Minibinder trials against a Pelistega isochorismatase-like protein

A histidine on a helix marks one side of the binding site on this target, an isochorismatase-like domain-containing protein from Pelistega. The binder is a 67-residue minibinder. Every structure and every effect on binding here comes from computation, not measurement.

Target sequence: MLLRAQDCIVVMIDHQEKLMPSMMNVQQVLANSLAILKATDLFKIPVITTEHYPDKIGKTISDLYAYRGEVIEKKTFSAAKEHGFIQKLVEISQHTKRTHLLFIGCETHVCVLQSLLGIHEQNHYQCYLVVDACGSRKSIDKEMALRRASQAGVTLLSTEMVLFEWLESGDNPFFKPIIQDIKQLT

Starting binder: MKSKLLETFDAKNYILDVYEYDSDEEDPVYSFFIIDKKTGNIDYFIIDVPKKDLKAIIKKVKKAVKQ

Predicted structure:
Amino acid sequence: MLLRAQDCIVVMIDHQEKLMPSMMNVQQVLANSLAILKATDLFKIPVITTEHYPDKIGKTISDLYAYRGEVIEKKTFSAAKEHGFIQKLVEISQHTKRTHLLFIGCETHVCVLQSLLGIHEQNHYQCYLVVDACGSRKSIDKEMALRRASQAGVTLLSTEMVLFEWLESGDNPFFKPIIQDIKQLT
Amino acid sequence: MKSKLLETFDAKNYILDVYEYDSDEEDPVYSFFIIDKKTGNIDYFIIDVPKKDLKAIIKKVKKAVKQ
Repeated sequence: MLLRAQDCIVVMIDHQEKLMPSMMNVQQVLANSLAILKATDLFKIPVITTEHYPDKIGKTISDLYAYRGEVIEKKTFSAAKEHGFIQKLVEISQHTKRTHLLFIGCETHVCVLQSLLGIHEQNHYQCYLVVDACGSRKSIDKEMALRRASQAGVTLLSTEMVLFEWLESGDNPFFKPIIQDIKQLT
Repeated sequence: MKSKLLETFDAKNYILDVYEYDSDEEDPVYSFFIIDKKTGNIDYFIIDVPKKDLKAIIKKVKKAVKQ
């Protein structure tokens, strides 16, 4: 099933100052994450952000900070265990009728995967993992995380898939700025 | 839209919070949060409950969290 911009919520997991620099392909992960977030601003798609122990790991990285939306601090790896996160997610989804959750962030195999699977198992939301907007320190950890998410029935997407599906057509008023960002991803 | 805490039920090991989500354009819907008292973590949650089912589901969930 194709994405529609009106159905989506974007979940930013732990794009934090002291965590991001150690990710493989960090520049690609940042560029893809930023392209998605700029598009959320244009389409008015809600964003929920987690920060894991921000006093220790820092705040959301400055590149993405302007687009972070609601920020939930957590001490659990899984945001699905965090009362504040679930309460905010449900509040947004009940208000907007949005039930499609796009996960971006790091680490793909730790906080992203555990949050994704924890929410997916409750059977209230359609969960998506935007692969090239997620990072891990080692390729094997990311590879195993992707396989596990797919096996659980989570849909895997690339950033470009997301952006074109949100646009739907070249007639979309946001086509030009989004295409400009897509060109920068290559 | 307004979200409103309708009820809190404090059981031995869990807290049940019931929320109402009301809007001018649609009938209200309800959600339930089952919170582990020891950790403060969400154990389970239910969303999109219509008003017609509210009383029956409250009764069932209260019974379940007592066990």

That histidine is the target's His83, and its helix continues through Ile86, Gln87, Val90 and Gln94. The binder lays a sheet across this helix, with Phe33 against the middle and Ile35 and Ile42 at the histidine end. Binder Phe45 and Ile47 bridge to a target loop carrying His124 and Tyr125. Each trial makes swaps in the reference, the best binder so far, beginning with the starting sequence.

Trial 1. With asparagine in place of Ser23 and glutamine in place of Asn41, predicted binding is stronger. Both sit in binder loops. Position 23 makes no lasting target contact before or after, while the longer Gln41 keeps target Lys81 and also reaches Thr76. That extra reach is a plausible cause, though neither swap is tested alone. Both enter the reference.

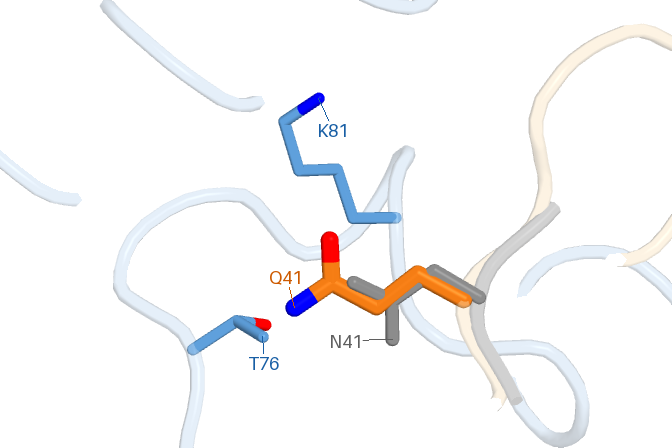
Glutamine in place of Asn41 near target Thr76 and Lys81, with the old side chain gray, the new one orange and target residues blue. These views use one predicted model apiece and draw its polar contacts as dashes; the discussion ignores those that don't recur across predictions.

Trial 2. Lysine in place of Tyr21 and histidine in place of Ile46 send computed binding sharply down. In the reference, Tyr21 on the second strand lies over target Val90, Glu91, Gln94 and His95, while Ile46 on the fourth strand only grazes target His124. The variant cannot be placed reliably on the target, so its contacts are unknown. Either move toward a more polar side chain could be responsible, and neither is kept.

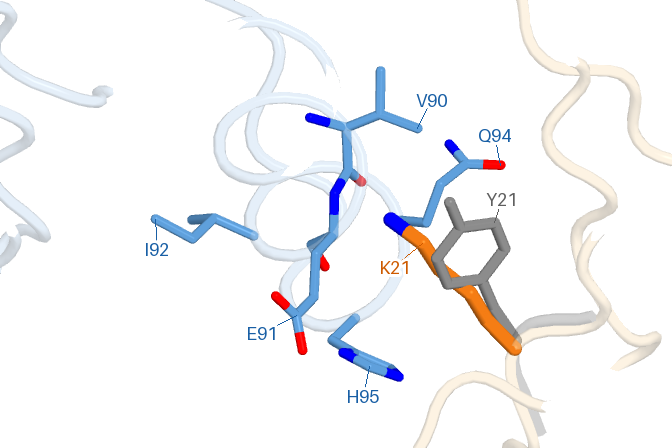
Lysine in place of Tyr21, overlaid on the reference pose beside target Val90, Glu91, Gln94 and His95.

Trial 3. Glutamate goes in place of Asp17, and computed binding goes up. From the second strand, aspartate hardly reaches target His83, whereas glutamate forms a hydrogen bond to it. The charge is the same, so the added methylene probably brings the carboxylate into range. Binder Tyr19 loses its hydrogen bond to target Gln87, yet the variant becomes the reference.

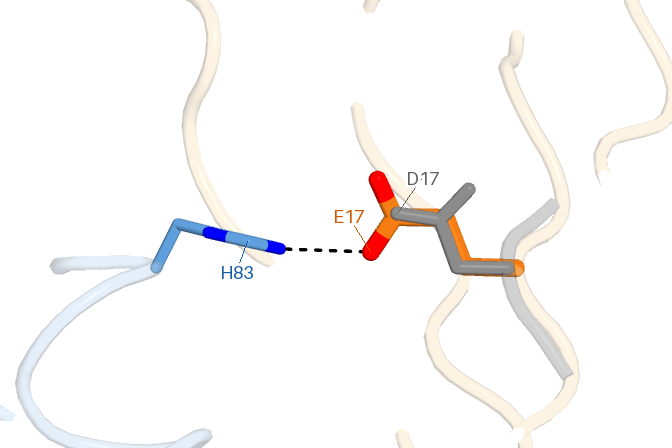
Glutamate in place of Asp17, next to target His83.

Trial 4. Proline in place of Ile47 makes predicted binding weaker. The isoleucine, in a loop after the fourth strand, nestles against target Val90, His124 and Tyr125. Proline loses Tyr125, perhaps because its compact ring cannot extend as far. A new contact between binder Phe33 and target His83 does not compensate, and Ile47 stays.

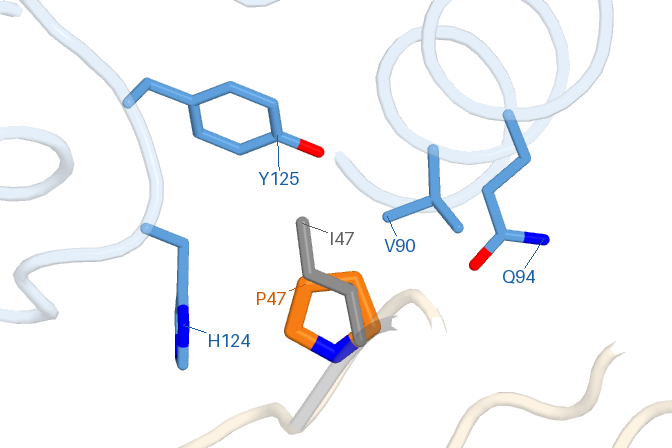
Proline in place of Ile47, among target Val90, Gln94, His124 and Tyr125.

Trial 5. With aspartate in place of Gln41 and threonine in place of Ile47, predicted binding is much weaker. Asp41 keeps target Lys81 but loses Thr76. Thr47 gains a hydrogen bond to target Gln94 but loses Tyr125. Both shorter side chains give up packing, which neither the new bond nor a negative charge beside lysine appears to repay. Their shares cannot be separated, and the reference stands.

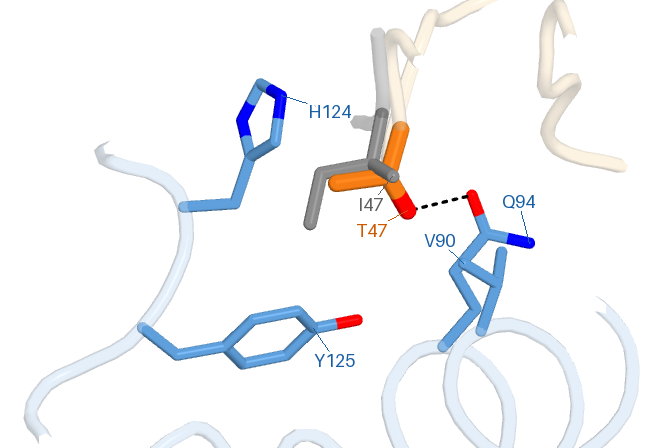
Threonine in place of Ile47, with target Val90, Gln94, His124 and Tyr125.

Trial 6. Aspartate goes in place of Ile35 and glutamate in place of Phe45; computed binding falls steeply. In the reference, Ile35 on the third strand rests on target His83. Phe45 on the fourth fits among target Ile86, Val90, Gln122, His124 and Tyr125, with a backbone hydrogen bond to His124. The variant has no dependable bound arrangement. Burying carboxylates where hydrophobic groups sat is likely costly, and both swaps are dropped.

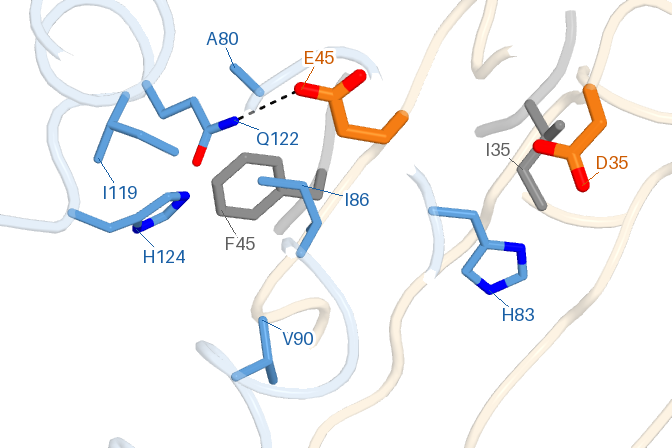
Glutamate in place of Phe45 and aspartate in place of Ile35, near target His83, Ile86, Val90 and His124.

Trial 7. Threonine in place of both Gly40 and Ile47 leaves predicted binding far weaker. Loop position 40 only brushes target His83 either way. Thr47 again loses target Tyr125, and binder Asp48 loses its backbone hydrogen bond to target Gln94, although Tyr19 regains its bond to target Gln87. The repeat casts suspicion on Thr47, but losing glycine could also strain its loop. The reference is unchanged.

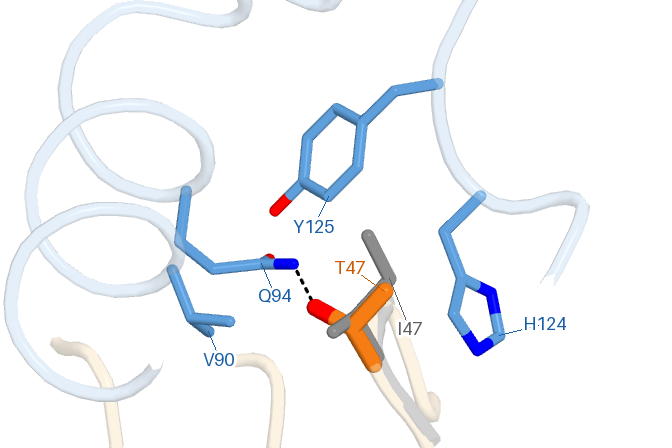
Threonine in place of Ile47, facing target Val90, Gln94, His124 and Tyr125.

Trial 8. With valine in place of Ser3, computed binding holds about level. Near the binder's amino terminus, serine skims target Glu91 and His95, while valine settles against Glu91. Binder Phe33 gains contact with target His83, and binder Asp48 loses its backbone bond to target Gln94. These changes may offset each other, and Ser3 remains.

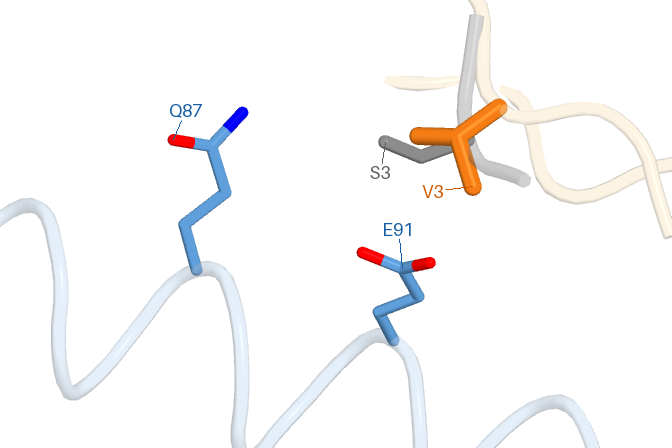
Valine in place of Ser3, beside target Gln87 and Glu91.

Trial 9. Glutamine in place of Ile46 takes computed binding a long way down. The isoleucine has only a glancing contact with target His124, yet the variant has no trustworthy pose, so the contacts do not explain the loss. Neighboring strand residues point opposite ways, and Ile46 may support the binder's own core behind Phe45. That could also account for trial 2. The isoleucine stays.

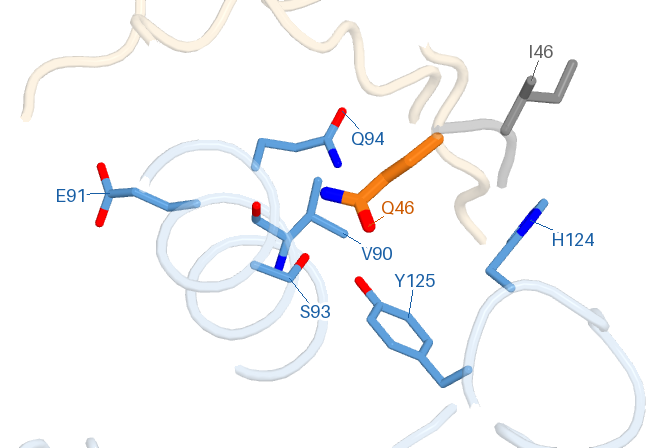
Glutamine in place of Ile46, overlaid on the reference pose near target Val90, Gln94, His124 and Tyr125.

Trial 10. Glutamine in place of Asn23 leaves predicted binding essentially unchanged. The loop asparagine lies at the fringe of target His95, while glutamine makes a hydrogen bond to the backbone of target Gln94. Such a peripheral bond may be worth little more than the bonds to water it replaces. The reference keeps Asn23.

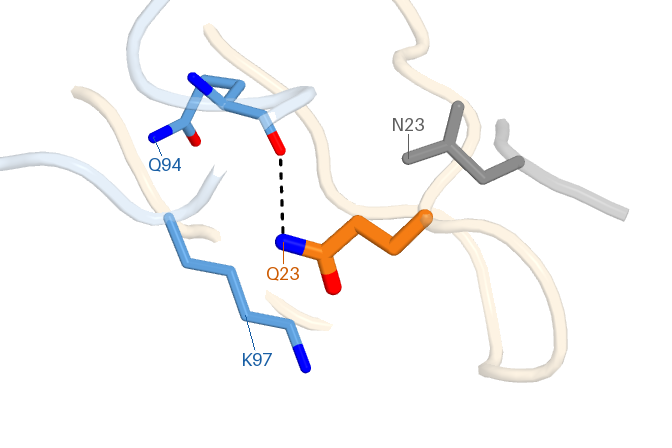
Glutamine in place of Asn23 near target Gln94 and Lys97, with the earlier binder overlaid on the new pose.

Trial 11. With valine in place of Ile42 and tryptophan in place of Phe45, computed binding drops heavily. Loop position 42 keeps its backbone-to-backbone hydrogen bond with target Lys81 and its contact with His83, but stops packing against Lys81 and Ile86. Trp45 reaches target Ile119 while losing Val90 and Tyr125. The larger ring may seat differently as the smaller valine leaves a gap, but neither effect is isolated. Both swaps are set aside.

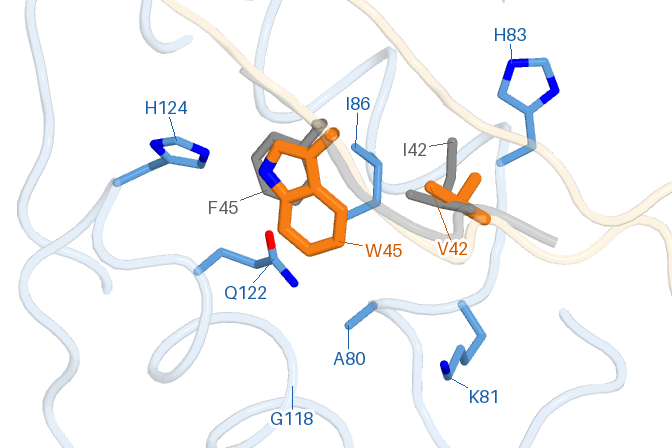
Tryptophan in place of Phe45 and valine in place of Ile42, near target Lys81, His83, Ile86, Gln122 and His124.

Trial 12. Threonine goes in place of Ile42, and predicted binding is much weaker. It still touches target Ile86 and forms a hydrogen bond to His83, but loses the packing against Lys81 and His83 and the backbone bond to Lys81. A hydrophobic side chain seems to hold this loop where the backbones can pair, a job the polar contact does not replace. Ile42 is retained.

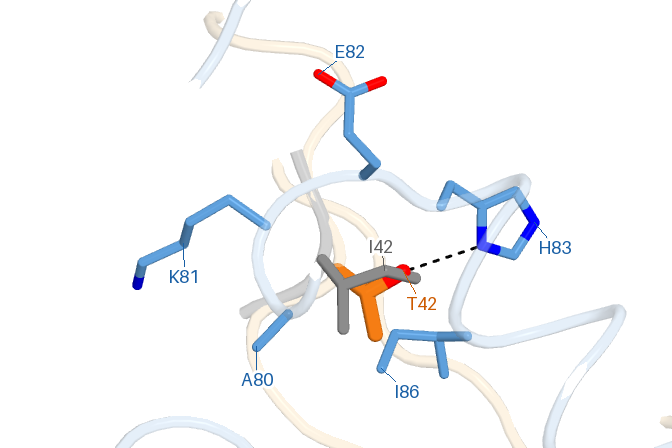
Threonine in place of Ile42, beside target Lys81, His83 and Ile86.

Trial 13. Leucine in place of Tyr21 and serine in place of Tyr44 make predicted binding stronger. Leu21 keeps target Gln94 and His95 but gives up Val90 and Glu91, and Ser44 on the fourth strand nearly lets go of target Gln122. The gains lie elsewhere: binder Tyr19 now hydrogen bonds to target His83 and leans on Gln87, and binder Phe33 also meets His83. Smaller side chains may let the sheet settle differently, though neither swap earns the credit alone. Both are carried forward.

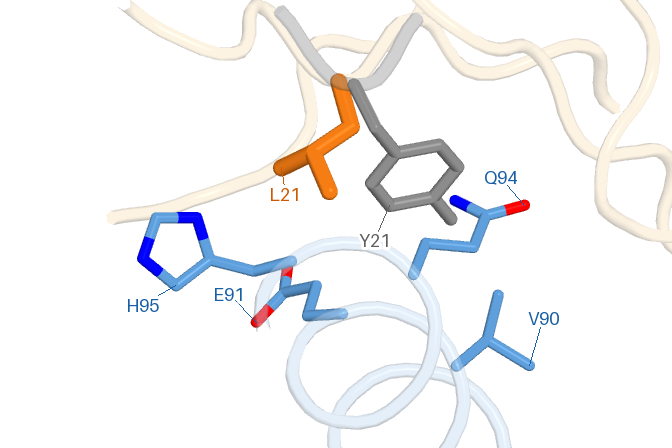
Leucine in place of Tyr21, along target Val90, Glu91, Gln94 and His95.

Trial 14. With valine in place of Ile42 and proline in place of Ile47, computed binding goes down. Here Val42 preserves the isoleucine's contacts, while Pro47 again loses target Tyr125. Binder Phe33 also leaves target His83, and Phe45 loses a backbone hydrogen bond to target Gln122. The resemblance to trial 4 suggests that proline accounts for much of the loss. Neither swap is kept.

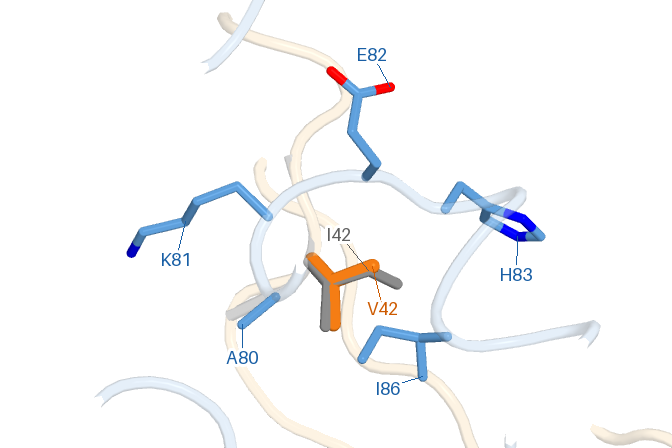
Valine in place of Ile42, next to target Lys81, His83 and Ile86.

Trial 15. Tyrosine goes in place of Phe33 and valine in place of Ile42; predicted binding is far weaker. In the reference, Phe33 on the third strand covers target His83, Ile86, Gln87 and Val90, and binder Ile42 shares His83 and Ile86. No reliable complex emerges for the variant. Disturbing one patch from both sides may be the problem, and the reference stands.

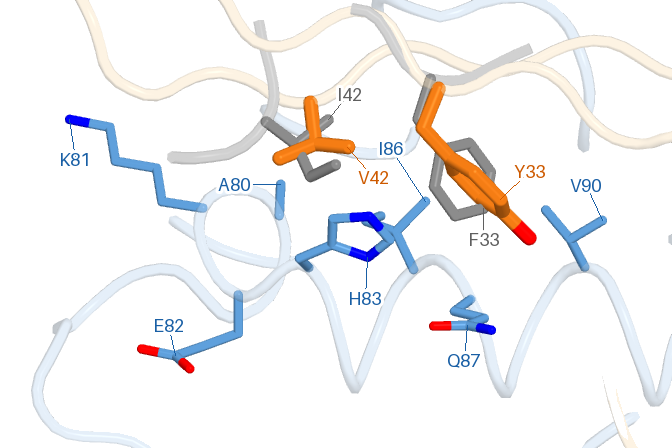
Tyrosine in place of Phe33 and valine in place of Ile42, near target Lys81, His83, Ile86, Gln87 and Val90.

Trial 16. With only tyrosine in place of Phe33, computed binding goes down. The ring keeps target Ile86, Gln87 and Val90 but loses His83, and binder Tyr19 loses its hydrogen bond to that histidine. The added hydroxyl probably fits poorly against the helix. The loss is milder than in trial 15, implying that Val42 adds a cost there. Phe33 stays.

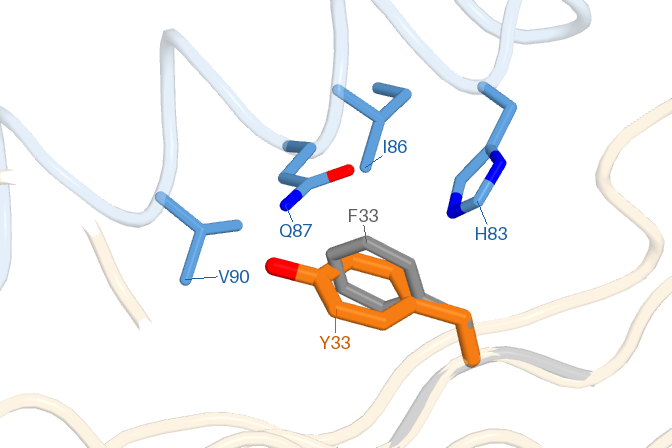
Tyrosine in place of Phe33, against target His83, Ile86, Gln87 and Val90.

The best design is the reference from trial 13, whose predicted binding is far stronger than the starting binder's. It carries glutamate in place of Asp17, leucine in place of Tyr21, asparagine in place of Ser23, glutamine in place of Asn41 and serine in place of Tyr44.

Final binder: MKSKLLETFDAKNYILEVYELDNDEEDPVYSFFIIDKKTGQIDSFIIDVPKKDLKAIIKKVKKAVKQ

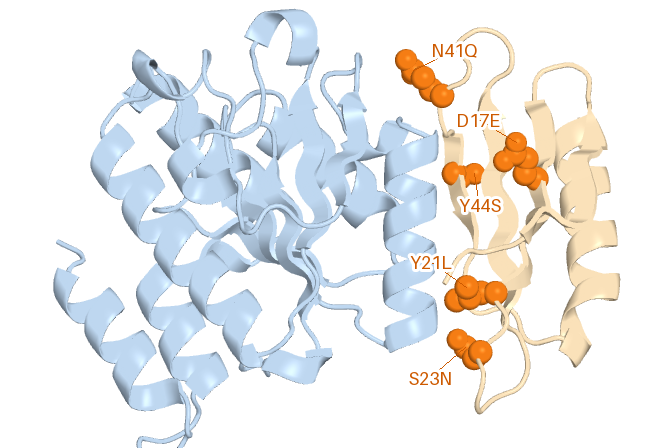
The whole final complex, with the target pale blue, the binder pale orange and side chains that differ from the start as orange spheres.

Against this target, the predictions favor a hydrophobic center on the binder: phenylalanine at 33 and 45 over target Ile86 and Val90, isoleucine at 42 beside the backbone bond to target Lys81, and isoleucine at 47 reaching target Tyr125. Binder Ile46 is also worth keeping, possibly for the fold. Around target His83, they favor a glutamate at binder position 17 long enough to form a hydrogen bond, alongside the binder's Tyr19 and Ile35. Glutamine at 41, leucine at 21 and serine at 44 suit the binder's rim, though each is supported only as part of a pair.

The predictions disfavor polar side chains at binder positions 42 and 46, proline at 47 and a hydroxyl on the ring at 33. Paired swaps also warn against threonine at 47, valine at 42, tryptophan at 45 and acidic groups at 35 and 45. In these models, a new hydrogen bond does not make up for lost packing at the center of the interface.